# Redesigning a minibinder for an XRE-family helix-turn-helix domain

The target is the XRE-family helix-turn-helix domain of a DNA-binding transcriptional regulator from Bacteroidota.

Target sequence: MIYICQFVVMAQFDRKIIGENIKALREASGLSQQDFSHLVEISRRSIANIEAGNGGNNLDLLDRISTFFNVKIADILKKEINLTLNFRENLLSYHKNNEPLLILLNKQPNITYAIKYKLLKSDFLDTPKEVNEIKSFFAQYGWKYLGTSISNALKREQDKIIVTRHELKRNTNIYSKTGKIIPTESQ

Starting binder sequence: HEETAEERRQRELQQMMEDLQEFAEALMRIWRRRAAQGEATPESLRDLMEAMAVYMQQQLEKFLASQ

Predicted starting complex, target first:
């Protein structure tokens, strides 16, 4: 395993901002850390450390990452990277001549991508839904996820998703988006 | 031998200047690599110059906040 020289980390970056941005880019691409590490030729351990804000701020690595995602280094340095709705699709088009990349990116994306970048970006959860209905939503993309994978991933999005019990069906959870409350003008 | 407020300020200014120099040197290394790969376009240069501007602003803000 090639060890990155520690002396390269000389600048005083906010490593948490950079890590959060890189994680956001990877998740918007639908890539696991493992697949991402292979595509950019950075070890999975280094990717995990960078994303957690515990890795080095090596500009050579950031250049490699920014080139892969077709984003500016400056955008990775700024708070809250702005990602378009079609980021994954644009990434596929950008890398259209890179066959190893296309093989990995044409796999069914991970459940985190499907929830964050398709389900939550749509209006589907504006009304309550059961897991089987969410499975059907993903089927329109040709994606098949286990119901347990869906429910576990939805629980990880608890700041954006309300989970309640179905009033009439036993052991049935229903899921809807938060934030539909219209503020009432008051004194 | 405790550091005075003015001595701390001078040490922090010197550290900021060294950090800026190291960042600029890293950007020059990236530029040379992109040029060797046939990717030295005006767009690529603008990317690196924007990164330098963002970094300089962040370093200045950290310095002022430490006063």
């Amino acid at each position: 395993m090639i060890y990155i020289c520690q002396f390269v980390v000389m600048a005083q970056f906010d490593r948490k901002i950079i890590g959060e941005n890189i994680k956001a880019l990877r998740e918007a691409s639908g890539l696991s850390q493992q697949d991402f590490s292979h595509l950019v030729e950075i070890s999975r351990r280094s990717i995990a450390n960078i994303e957690a804000g515990n890795g080095g701020n090596n500009l050579d690595l950031l250049d490699r990452i920014s080139t892969f995602f077709n984003v500016k280094i400056a955008d990775i340095l700024k708070k809250e990277i702005n990602l378009t709705l079609n980021f994954r699709e644009n990434l596929l088009s950008y890398h259209k001549n890179n066959e190893p990349l296309l093989i990995l990116l044409n796999k069914q994306p991970n459940i985190t991508y499907a929830i964050k970048y398709k389900l939550l970006k749509s209006d589907f959860l504006d009304t309550p839904k059961e897991v089987n209905e969410i499975k059907s939503f993903f089927a329109q993309y040709g994606w098949k996820y286990l119901g347990t994978s869906i429910s576990n991933a939805l629980k990880r999005e608890q700041d954006k998703i309300i989970v309640t019990r179905h009033e009439l069906k036993r052991n049935t959870n229903i899921y809807s988006k938060t934030g539909k409350i219209i503020p009432t003008e008051s004194q | 031998h405790e550091e005075t407020a003015e001595e701390r300020r001078q040490r922090e200014l010197q550290q900021m200047m060294e950090d800026l120099q190291e960042f600029a040197e890293a950007l020059m290394r990236i530029w040379r690599r992109r040029a060797a790969q046939g990717e030295a376009t005006p767009e690529s240069l603008r990317d690196l110059m924007e990164a330098m501007a963002v970094y300089m602003q962040q370093q200045l803000e950290k310095f002022l906040a430490s006063q």

All structures and binding outcomes here are a model's predictions, not laboratory measurements.

## 1. Tyr55→Phe and Gln58→Arg

Both replacements are in the binder's second helix, where Tyr55 rests against target Phe13 and Gln58 hydrogen-bonds to the backbone of target Leu77. By the model, the mutant is about as likely to bind as the starting design, which stays.

The binder shifts, with Phe55 touching target Val9, Gln12 and Phe13, while Arg58 keeps the backbone bond and also meets Phe13. Losses elsewhere, including binder Glu50's salt bridge to target Lys78, may offset these gains.

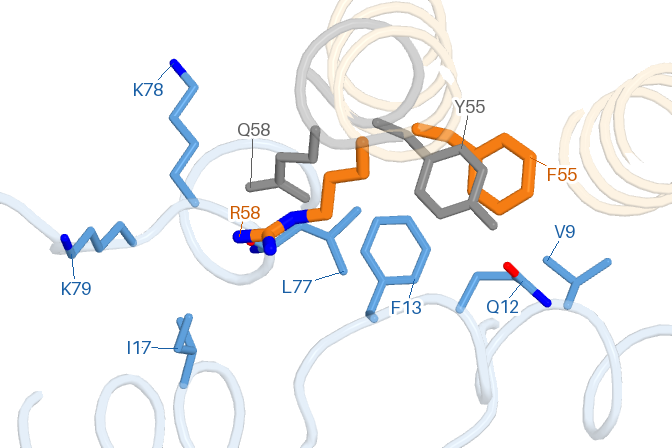
Tyr55→Phe and Gln58→Arg near target Val9, Phe13 and Leu77, with old side chains gray, new ones orange and target residues blue. Each close-up shows one of several predicted models, with close polar atoms joined by dashes; only those that persist from model to model count as bonds in the text.

## 2. Val54→Ile and Gln58→Arg

The replacement of Gln58, which bonds to target Leu77, now comes with one at Val54, which lies against target Leu77 and Lys78. The pair is computed to be favorable and becomes the best design so far.

In a shifted pose, the larger Ile54 also reaches target Ala74, and Arg58 adds a salt bridge to target Asp14 while keeping the backbone bond. Fuller packing and charge pairing could both contribute.

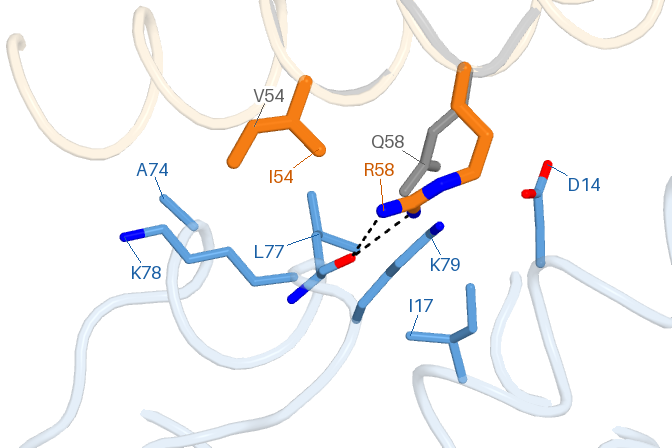
Val54→Ile and Gln58→Arg near target Asp14, Ala74 and Leu77, with the old binder laid onto the new pose.

## 3. Gln21→Arg and Glu22→Gln

Neither of these first-helix residues has a steady contact with the target. The model finds the mutant more likely to bind, and both replacements carry forward.

Arg21 has no lasting partner, and Gln22 only grazes target Phe7 and Val9, so the contacts do not explain the gain.

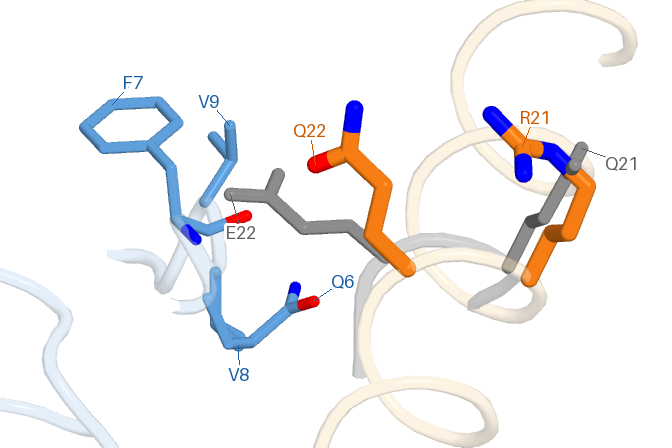
Gln21→Arg and Glu22→Gln with target Gln6 through Val9.

## 4. Tyr55→Phe

In the best design so far, Tyr55 hydrogen-bonds to the backbone of target Val9. Removing its hydroxyl is computed to be unfavorable, so tyrosine stays.

Phe55 makes no steady contact, and binder Ala51 loses touch with target Ala74. The hydroxyl probably helps anchor the ring in this pose.

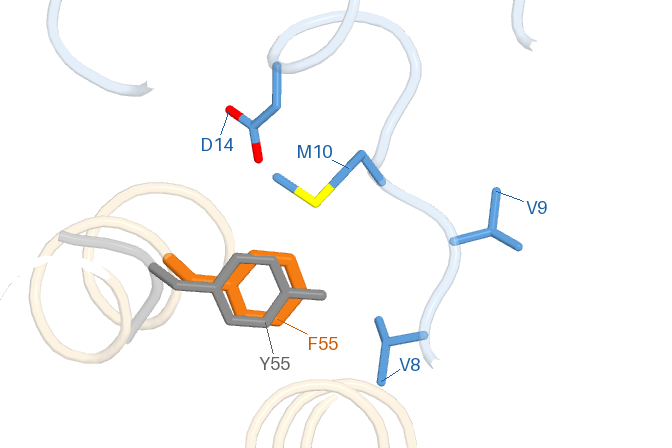
Tyr55→Phe near target Val9, Met10 and Asp14.

## 5. Ala26→Gly and Ile30→Val

These first-helix residues both touch target Leu59, and Ile30 also meets target Asp63 and Ile73. With both trimmed, binding is more likely by the model, making this the best design so far.

Gly26 just brushes Leu59, while Val30 keeps Leu59 and Asp63. Binder Gln15 now touches target Met10, binder Arg33 settles against target Asp60, and binder Gln59 hydrogen-bonds to target Asp14. Smaller side chains may let the helices seat better.

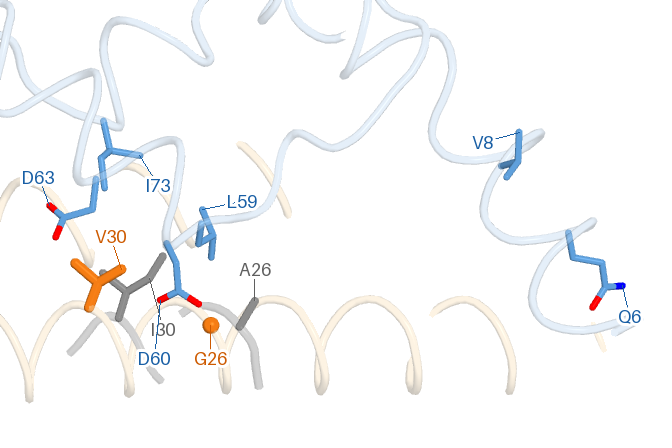
Ala26→Gly and Ile30→Val near target Leu59, Asp63 and Ile73.

## 6. Asp19→Gln and Arg34→Ile

On the first helix, Asp19 lies against target Phe7 and Arg34 forms a salt bridge with target Asp63. The mutant is less likely to bind, by the model, and is dropped.

The pose moves, Gln19 meets target Val9, and Ile34 finds no stable partner. Binder Arg33 also loses its bridge to target Asp60, so weaker pairing with this acidic patch is a plausible cause.

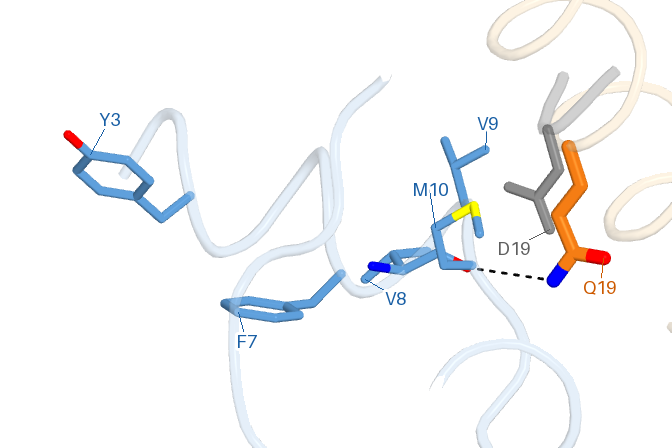
Asp19→Gln near target Phe7 and Val9.

## 7. Phe23→Trp

Phe23, in the first helix, sits against target Leu59. Enlarging its ring is computed to be unfavorable, and phenylalanine remains.

Trp23 keeps Leu59 and adds target Leu77, so the contacts offer no clear explanation. The bulkier indole may fit less comfortably between the leucines.

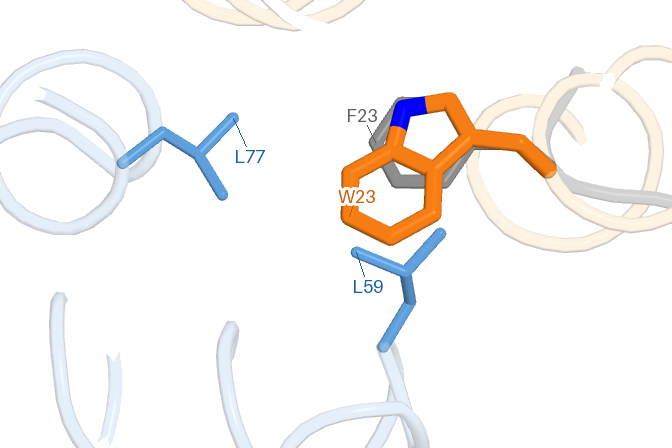
Phe23→Trp with target Leu59 and Leu77.

## 8. Arg11→His and Ile54→Val

Arg11, early in the first helix, skims target Gln6, while Ile54 covers target Ala74, Leu77 and Lys78. The model rates this mutant less likely to bind, and neither replacement is kept.

His11 touches target Tyr3, but Val54 no longer reaches Ala74. Binder Asp47 also loses its packing against target Ile73 and its backbone bond to Ala74. Both arrived with mutant 2, suggesting that isoleucine's extra carbon helps seat this stretch of helix.

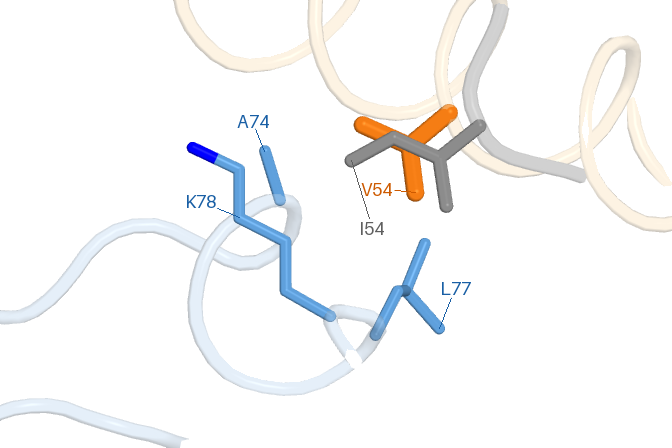
Ile54→Val near target Ala74, Leu77 and Lys78.

## 9. Arg11→Glu and Val30→Ala

One replacement reverses the charge of Arg11, at the fringe of target Gln6. The other shortens Val30, which contacts target Leu59 and Asp63. Together they are computed to be strongly unfavorable and are discarded.

Glu11 has no steady contact, and Ala30 loses Leu59. The pose shifts, bringing binder Arg33 near the like-charged target Arg64. Alanine may be too small to hold the helix in place, though the charge reversal could also matter.

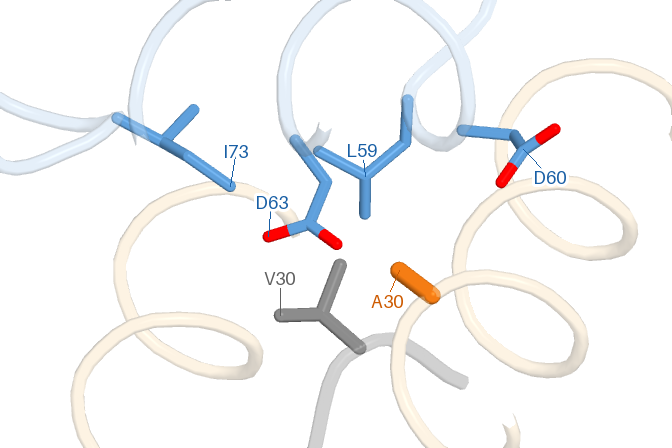
Val30→Ala near target Leu59 and Asp63.

## 10. Arg33→Ala and Asp47→Ser

Arg33 forms salt bridges with target Asp60 and Asp63. On the second helix, Asp47 nestles against target Lys72 and Ile73 and hydrogen-bonds to the target backbone at Ile73 and Ala74. By the model, this mutant is far less likely to bind, so both originals stay.

Ala33 loses hold of the target, and Ser47 retains only Lys72. Each helix probably gives up a polar anchor, but their costs cannot be separated.

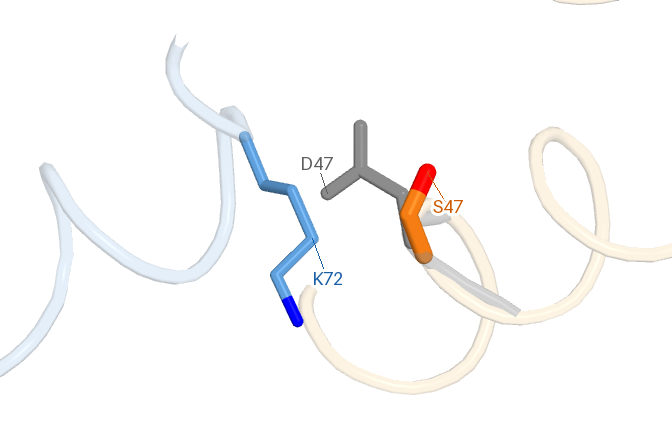
Asp47→Ser beside target Lys72, with the old binder laid onto the new pose.

## 11. Gly26→Ser and Tyr55→Phe

Gly26 is in faint contact with target Leu59, as Tyr55 now is with target Asp14. The combination is computed to be unfavorable and is set aside.

Ser26 presses against Leu59, and Phe55 only grazes target Val9. Hydrogen bonds disappear between binder Gln59 and target Asp14, and between binder Lys62 and the backbone of target Met10. A polar group beside leucine, the missing tyrosine hydroxyl, or both may be responsible.

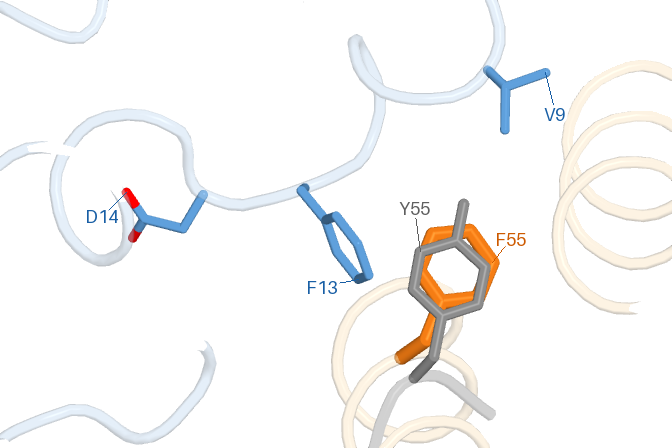
Tyr55→Phe near target Val9, Phe13 and Asp14.

## 12. Asp19→Ser

Asp19 leans on Phe7 in a loop near the target's N-terminus. Serine makes the design more likely to bind, by the model, and joins the best design so far.

Ser19 and binder Gln22 now hydrogen-bond to the backbone of target Val9, and binder Gln22 and Phe23 meet target Val8, although binder Gln15 and Lys62 lose target Met10. A small, neutral hydroxyl side chain seems to let the loop lie along the first helix.

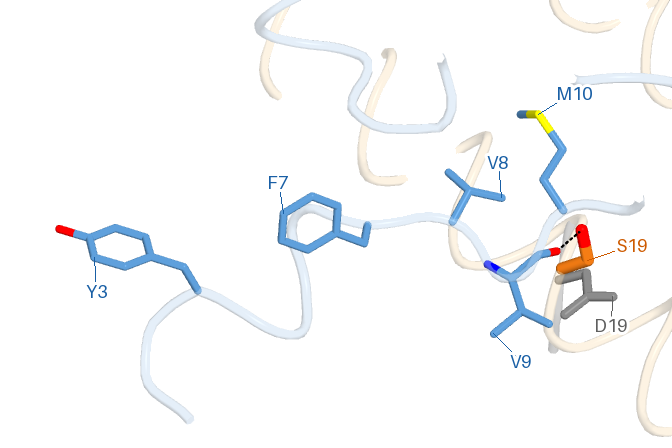
Asp19→Ser near target Phe7 through Met10.

## 13. Leu27→Asn and Asp47→Ile

Leu27, on the first helix, touches target Leu59, while Asp47 holds the backbone of target Ile73 and Ala74. This pair is computed to be highly unfavorable and is not kept.

The model cannot place the binder reliably, so no new contacts can be read. Plausibly, asparagine suits the hydrophobic patch poorly, and isoleucine's side chain cannot replace the hydrogen bonds.

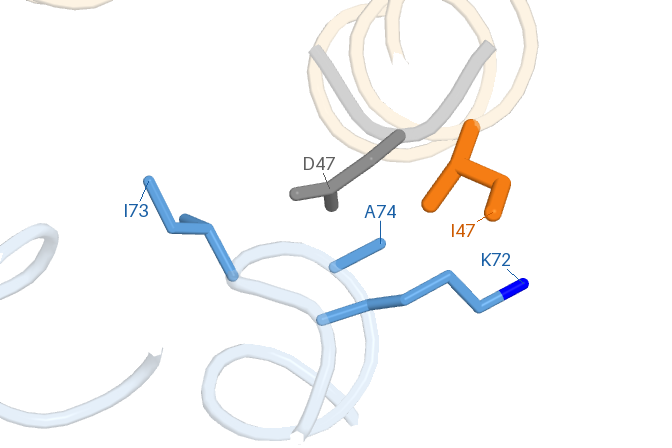
Asp47→Ile near target Lys72, Ile73 and Ala74, with the mutant laid onto the earlier design's pose.

## 14. Arg58→Glu and Lys62→Arg

Both second-helix residues form salt bridges with target Asp14. Arg58 also lies against target Phe13 and Ile17 and bonds to the backbone of target Leu77. Binding becomes less likely, by the model, and the mutant is dropped.

Glu58 puts a negative charge beside Asp14, and Arg62 turns to target Met10 and Phe13. Binder Ser19 and Gln22 also lose their bonds to target Val9. Trading attraction for repulsion at Asp14 probably contributes.

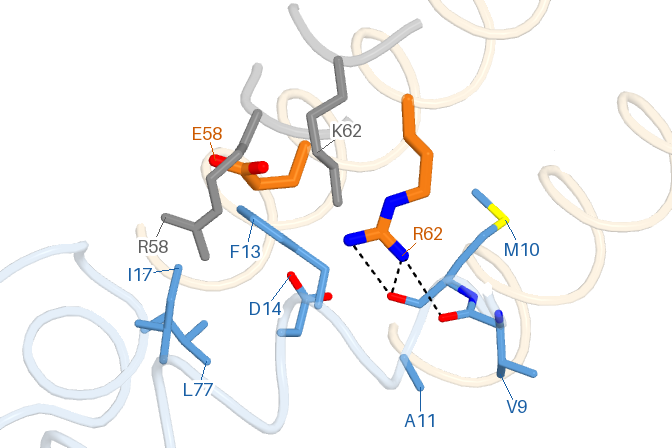
Arg58→Glu and Lys62→Arg near target Met10, Phe13 and Asp14.

## 15. Gln22→Tyr and Arg58→Lys

Gln22 contacts target Val8 and Val9, while Arg58 links target Phe13, Asp14, Ile17 and Leu77. The model finds the mutant much less likely to bind, so neither replacement carries forward.

The binder shifts, neither new side chain makes steady contact, and binder Ser19 and Phe23 lose their hold on the target loop. Tyrosine may be too bulky there, and lysine keeps the charge but lacks arginine's broad hydrogen-bonding group. Either could matter.

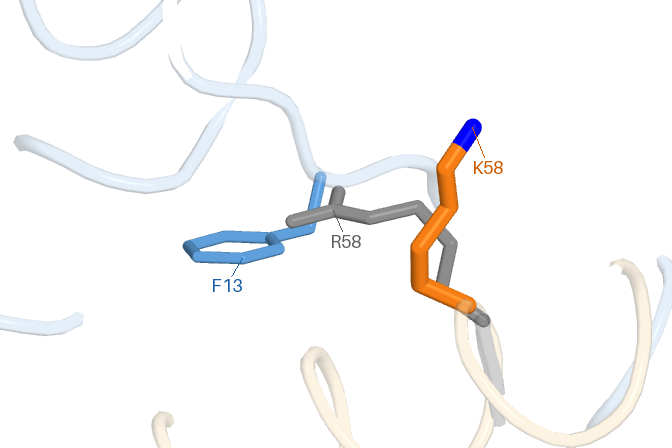
Arg58→Lys near target Phe13, with the old binder laid onto the new pose.

## 16. Gln22→Val and Leu27→Tyr

Gln22 bonds to the backbone of target Val9, and Leu27 rests against target Leu59. Replacing both is computed to be very unfavorable, leaving the best design so far unchanged.

No dependable pose emerges, so the cause is uncertain. Valine cannot make glutamine's side-chain hydrogen bond, and tyrosine may crowd Leu59.

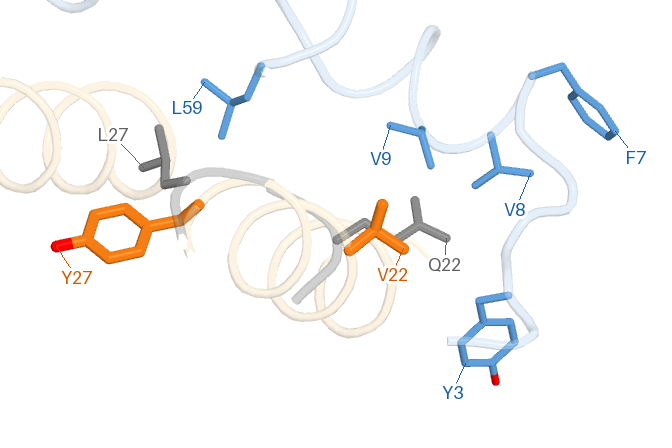
Gln22→Val and Leu27→Tyr with target Val8, Val9 and Leu59.

## What the target wants from a binder

The best design overall is mutant 12, carrying Asp19→Ser, Gln21→Arg, Glu22→Gln, Ala26→Gly, Ile30→Val, Val54→Ile and Gln58→Arg. By the model, it is far more likely to bind than the start, and its interface is confidently predicted.

Final binder sequence: HEETAEERRQRELQQMMESLRQFAEGLMRVWRRRAAQGEATPESLRDLMEAMAIYMQRQLEKFLASQ

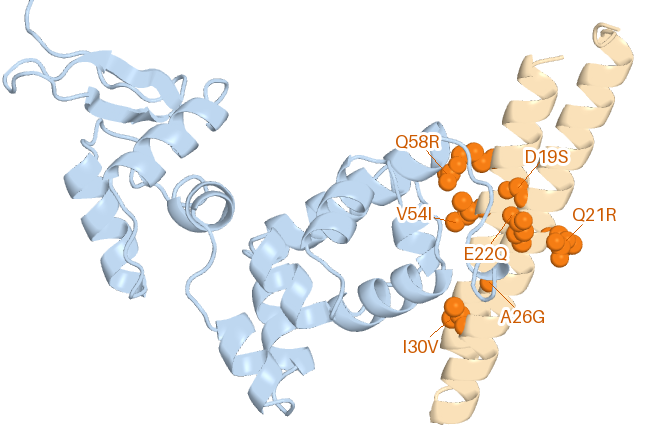
The final complex, with the target pale blue, the binder pale orange and side chains that differ from the start as orange spheres.

The predictions favor a hydrophobic center with carefully sized side chains. Binder Phe23, Leu27 and Val30 gather around target Leu59, with little Gly26 alongside, and binder Ile54 spans target Ala74, Leu77 and Lys78.

Around that center, they favor complementary charge: binder Arg29, Arg33 and Arg34 against target Asp60 and Asp63, binder Arg58 and Lys62 against target Asp14, and binder Glu50 against target Lys72 and Lys78. Exposed target backbone suits polar partners, with binder Ser19 and Gln22 at target Val9, and binder Asp47 at target Ile73 and Ala74.

Tested alone, tryptophan at binder position 23 and phenylalanine at 55 are disfavored. Paired replacements argue, less specifically, against serine at 26, alanine at 30, asparagine or tyrosine at 27, glutamate or lysine at 58, and giving up the polar anchors at 22, 33, 34 and 47.